The starting design is a 64-residue minibinder that sets one helix and one strand against its target, a helix-turn-helix DNA binding domain protein from unclassified Caudoviricetes. All structures and binding effects here are computed and have yet to be confirmed by experiment.

Target: MDTAMTDSDVQIQWHYDIDKPDLEPRQHSLRDESRTVSFTGVKLASISSGRDSRPRWTQIEIYRTSGGVFIASRVGVSTIVHTISCMSVSGKRLPGPESLRPDDIPMNKRTPCNICRPDIEAALRDDPQSLRLEVNRYWTAVAETAEKLYDKLHTMRRGEFTLSYLATTLLISAAENDAQIAGVVESHKLR

Starting binder: MRRIFIDKTGIIFIIEDDGGPTEEDLIRFLAELTGSSPSDIRQIDEAEAPSNSNDIIHISISKN

The binder's fourth strand pairs with a target strand, its His58 and Ser60 making backbone hydrogen bonds to the target's Ser38 and Thr36. From the binder's first helix, Phe29 rests on target Arg35 and Leu33 on target Thr140 and Val142. Each step alters the reference, meaning the best design so far.

Are T9D and N54D together good or bad for binding?

Prediction: Very bad. No reliable bound arrangement emerges. In the reference, the binder's loop residues Thr9 and Asn54 lie against target Glu144 and Ser66, respectively. Aspartate beside Glu144 may be repelled, though either substitution could be responsible.

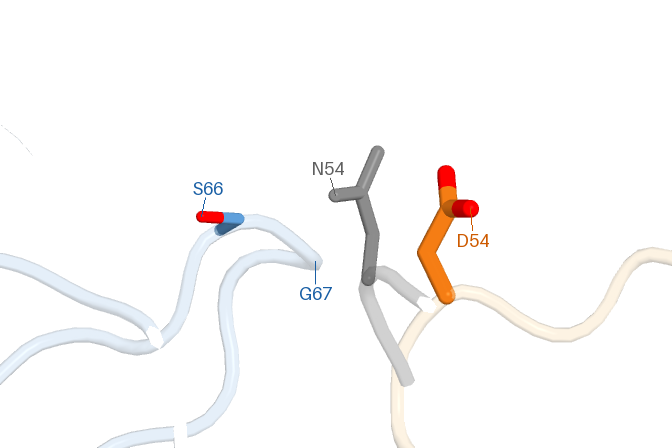
N54D beside target Ser66 and Gly67, with the old side chain gray, the new one orange and target residues blue. Dashes in these pictures mark polar contacts in a single prediction; the discussion ignores those that don't recur across predictions.

Does K63R leave binding better or worse than the reference?

Prediction: About equal. Neither lysine nor arginine makes lasting target contact from this loop near the binder's end, so Lys63 stays.

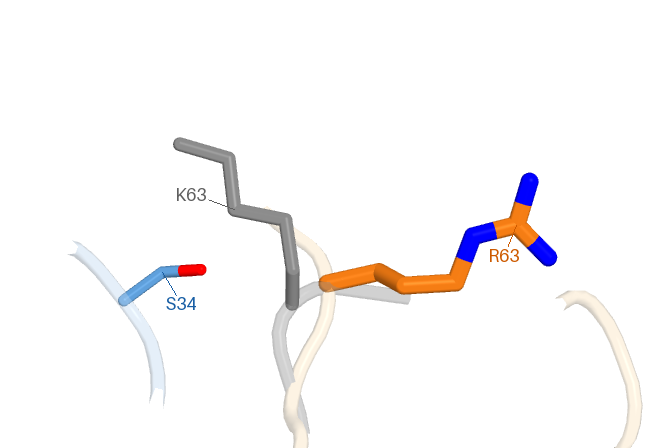
K63R with target Ser34.

Are I11V and H58N bad news for binding?

Prediction: No, the news is neutral. Valine in the binder's second strand only grazes target Val69, where isoleucine packed, while Asn58 keeps the backbone bond to target Ser38. Binder Asp55 gains a hydrogen bond to target Gly67. Neither substitution is kept.

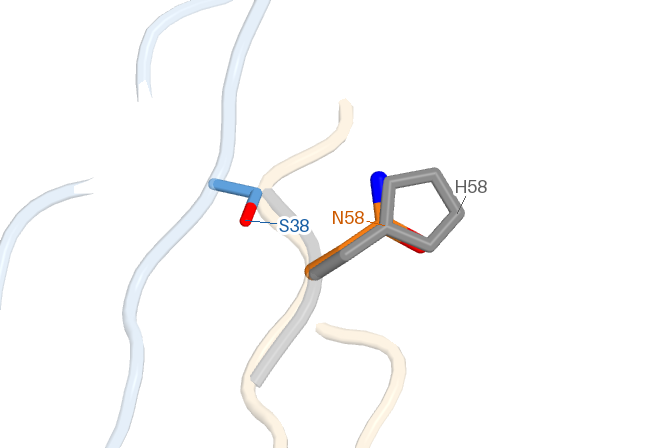
H58N beside target Ser38.

Do T34N and I59L weaken or strengthen the grip?

Prediction: They weaken it sharply, leaving no trustworthy pose. The binder's helical Thr34 had packed on target Val142, and its Ile59 had brushed target Thr36 and Val37. Asparagine lacks threonine's methyl group and leucine suits strands less than isoleucine, so either could matter.

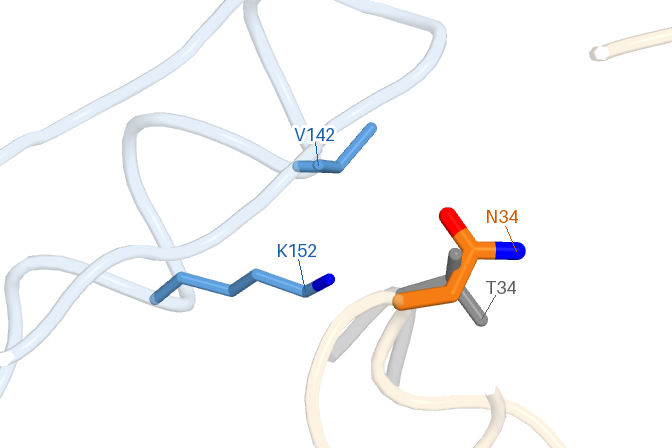
T34N with target Val142 and Lys152.

Good or bad for binding: L33R?

Prediction: Bad. Arginine forms salt bridges with target Asp32 and Glu33 and retains the backbone bond to target Val142. However, leucine's packing on Thr140 and Val142 disappears, as does its backbone bond to target Lys152. The new charge pairs apparently cannot repay those losses, and Leu33 stays.

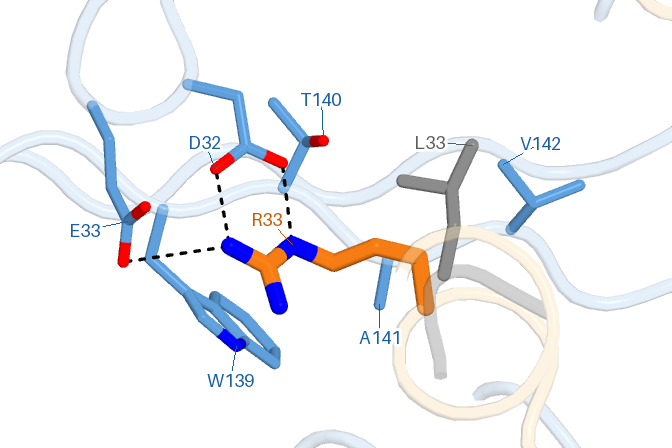
L33R among target Asp32, Glu33, Trp139, Thr140, Ala141 and Val142.

Is binding better or worse with F29L and I59T?

Prediction: Far worse. The complex cannot be placed with confidence. Leucine removes the binder ring that lay on target Arg35, and threonine puts a polar group into the pairing strand. Both failing variants at position 59 carry a second substitution, so its role remains unsettled.

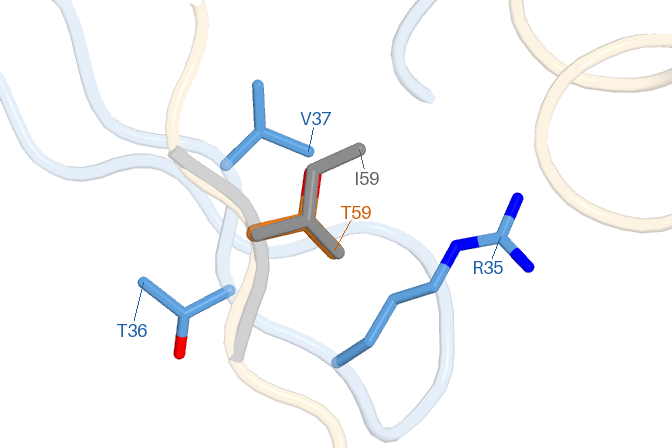
I59T near target Arg35, Thr36 and Val37.

Do L33V and H58W spell trouble for binding?

Prediction: Yes, binding suffers badly, with no dependable pose. Valine is shorter and less suited to a helix, so it may miss leucine's contacts with target Thr140 and Val142. Tryptophan also adds bulk opposite target Ser38, and the two effects cannot be separated.

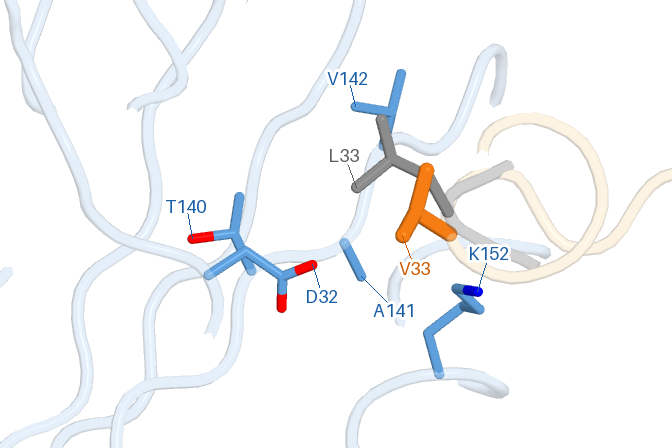
L33V, laid onto the earlier design's pose, with target Asp32, Thr140, Ala141, Val142 and Lys152.

Is the grip weaker or stronger with G35D and I57V?

Prediction: Much weaker. No convincing docked structure results. Binder Gly35, just past the helix, had skimmed target Lys148 and Lys152. Aspartate suits their charge but may not adopt glycine's backbone shape, while valine trims the strand side chain that packed on target Val142. Either might explain the loss.

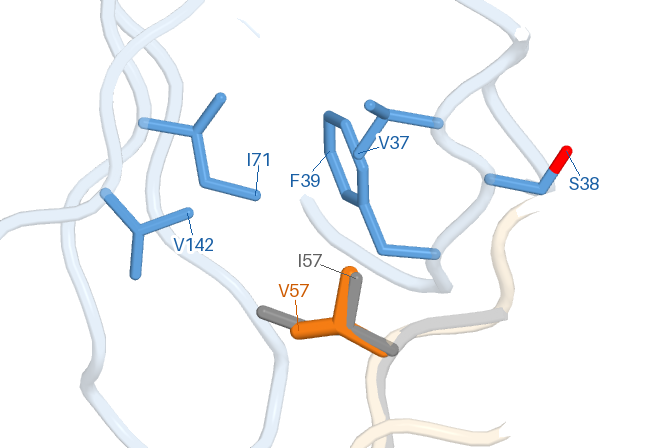
I57V with target Val37, Ser38, Phe39, Ile71 and Val142.

Are N54K and H58S good or bad for binding?

Prediction: Good, and the pair becomes the reference. Binder Ser58 preserves the backbone bond to target Ser38. Lys54 only brushes target Gly67, whereas asparagine bonded to its backbone and packed on Ser66. These contacts do not explain the gain, and neither substitution can claim it alone.

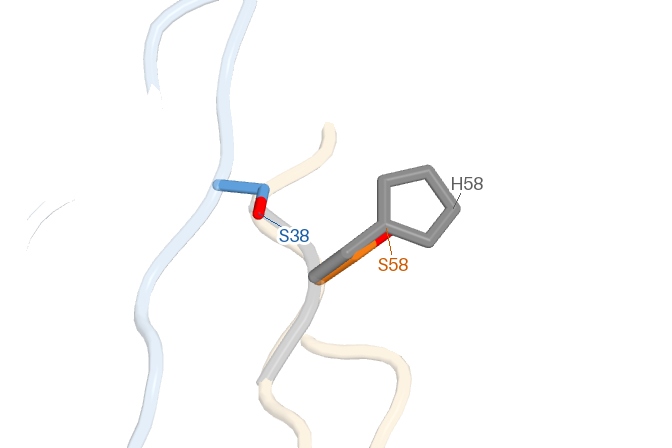
H58S beside target Ser38.

With T9S, does the binder hold the target better or worse than the reference does?

Prediction: Neither, as the two look about equal. Serine lies against target Glu144 as threonine does, suggesting that this binder loop has little need of the methyl group. Thr9 is retained.

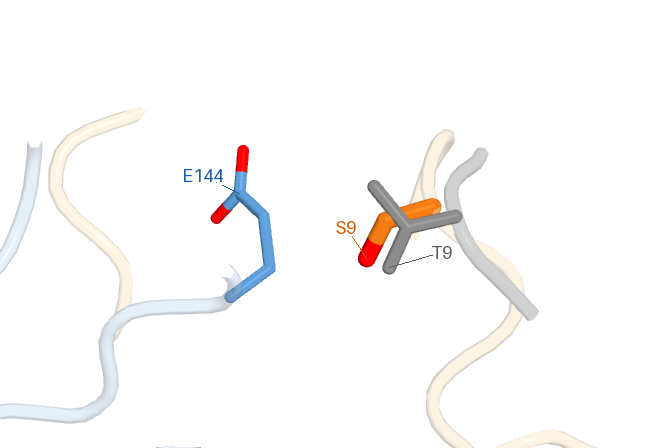
T9S beside target Glu144.

Are D55F and I57M bad news for the complex?

Prediction: Yes, binding falls steeply and the binder shifts. In the current reference, its Asp55 hydrogen-bonds to target Thr65 and packs on Thr65, Gly67 and Val69, while its Ile57 rests on target Val142. Neither replacement holds a steady contact, and the backbone bond between binder Ser58 and target Ser38 breaks. Larger side chains may fit this end of the strand poorly, though the blame cannot be divided.

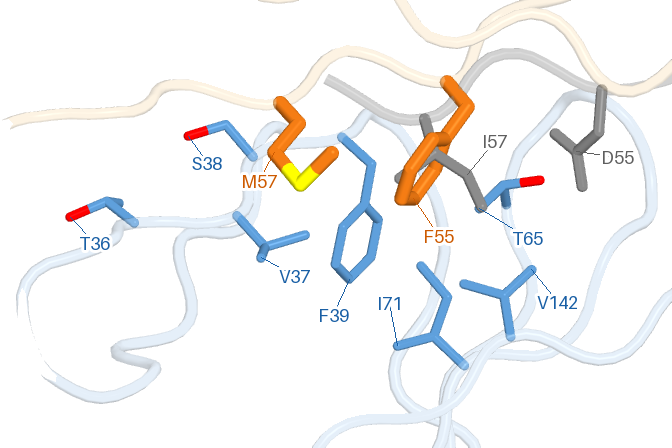
D55F and I57M, with the old binder laid onto the new pose, near target Thr36, Val37, Ser38, Phe39, Thr65, Ile71 and Val142.

Does F29Y loosen or tighten the binder's hold?

Prediction: It tightens it, and Tyr29 joins the reference. The ring still lies on target Arg35, but now also packs against target Asp32 and hydrogen-bonds to it. Binder Leu33 picks up contact with target Ala141 too. The likely advantage is that a hydroxyl adds a polar bond without sacrificing existing packing.

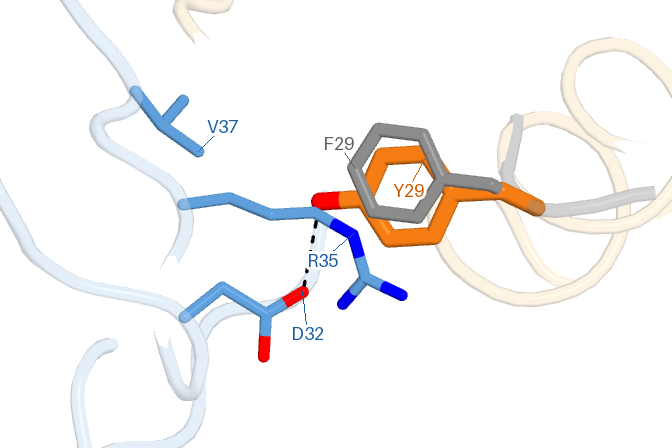
F29Y with target Asp32, Arg35 and Val37.

Good or bad for binding: I11F?

Prediction: Very bad. Phenylalanine keeps the contact with target Val69 and reaches target Glu144, but binder Asp7 ends up near that like-charged glutamate. Binder Tyr29 and Asp55 also lose packing on target Asp32 and Val69, respectively. The bulky ring seems to unsettle the wider interface, so Ile11 stays.

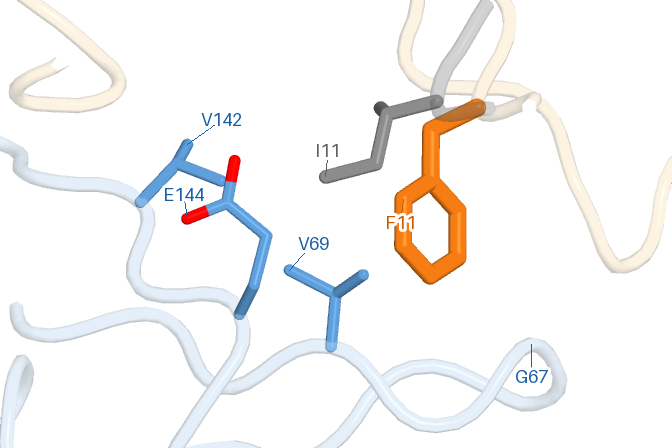
I11F among target Gly67, Val69, Val142 and Glu144.

Does S58Y leave binding better or worse than the reference?

Prediction: About the same, so serine remains. Tyrosine maintains the backbone bond to target Ser38, as histidine, asparagine and serine do. A main-chain contact probably explains this latitude, although the tryptophan variant leaves its limits uncertain.

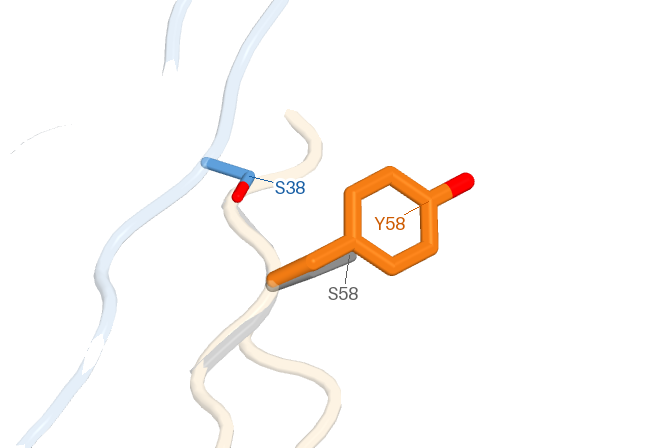
S58Y beside target Ser38.

Is I56V bad news for binding?

Prediction: No, it is neutral. Both side chains suit the binder's strand and only graze target Ser38 and Phe39, so losing a carbon appears to cost little. Ile56 stays.

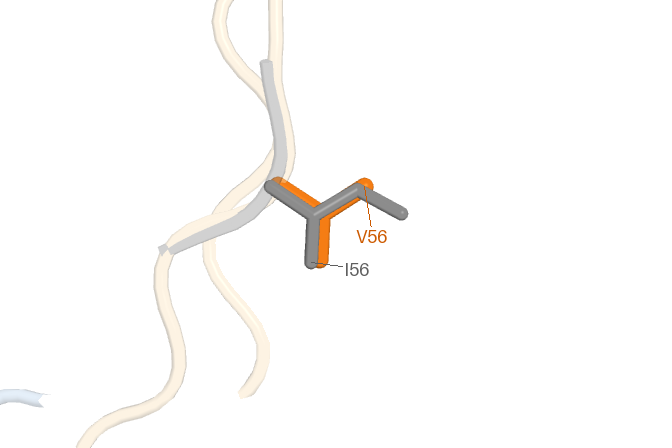
I56V, with no target residue close enough to be drawn.

Do S60Y and S62P weaken or strengthen the grip?

Prediction: They strengthen it, and both are kept. Binder Tyr60 preserves the backbone bond to target Thr36, and Pro62 packs on target Ser34, where serine had no lasting contact. Tyrosine favors strands and proline may stiffen the following loop, but their contributions are not separated.

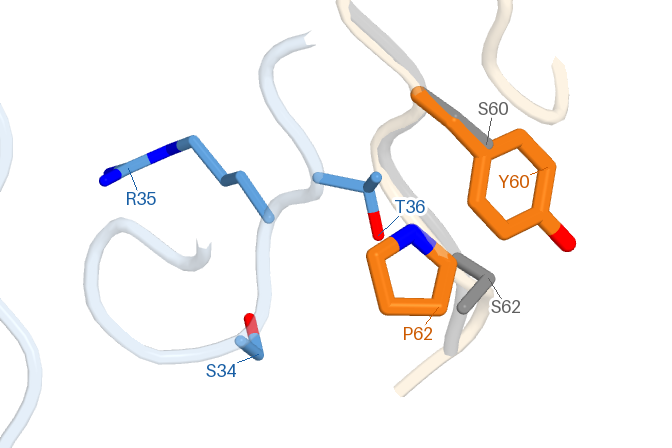
S60Y and S62P with target Ser34, Arg35 and Thr36.

The best design overall carries F29Y, N54K, H58S, S60Y and S62P. It is predicted to bind far better than the start, with a confidently modelled interface in which binder Lys54 does make a backbone bond to target Gly67.

Final binder: MRRIFIDKTGIIFIIEDDGGPTEEDLIRYLAELTGSSPSDIRQIDEAEAPSNSKDIISIYIPKN

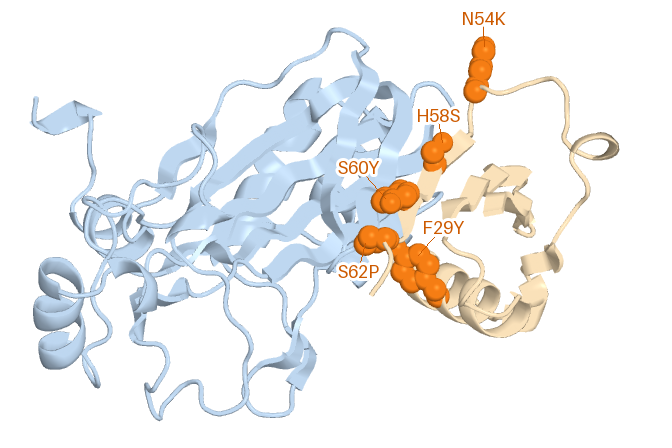
The whole final complex, with the target pale blue, the binder pale orange and side chains that differ from the start as orange spheres.

Against this target, the predictions favor a binder strand whose positions 58 and 60 pair with target Ser38 and Thr36 through the backbone, allowing some side-chain variety. Around target Val142, they favor nonpolar packing from binder Leu33 and Ile57, supported by Thr34. Target Asp32 and Arg35 are best served by tyrosine at binder position 29, with binder Ile61 also resting on Arg35. Binder position 11 suits a modest aliphatic side chain against target Val69, and position 9 a small, neutral one beside target Glu144. Lys54 with Ser58, and Tyr60 with Pro62, are favored as pairs.

The predictions argue against phenylalanine at binder position 11 and against trading Leu33's packing for salt bridges. More tentatively, since the evidence comes from paired substitutions, they discourage acidic residues near target Glu144 and changes to binder Thr34, Gly35, Asp55, Ile57 and Ile59.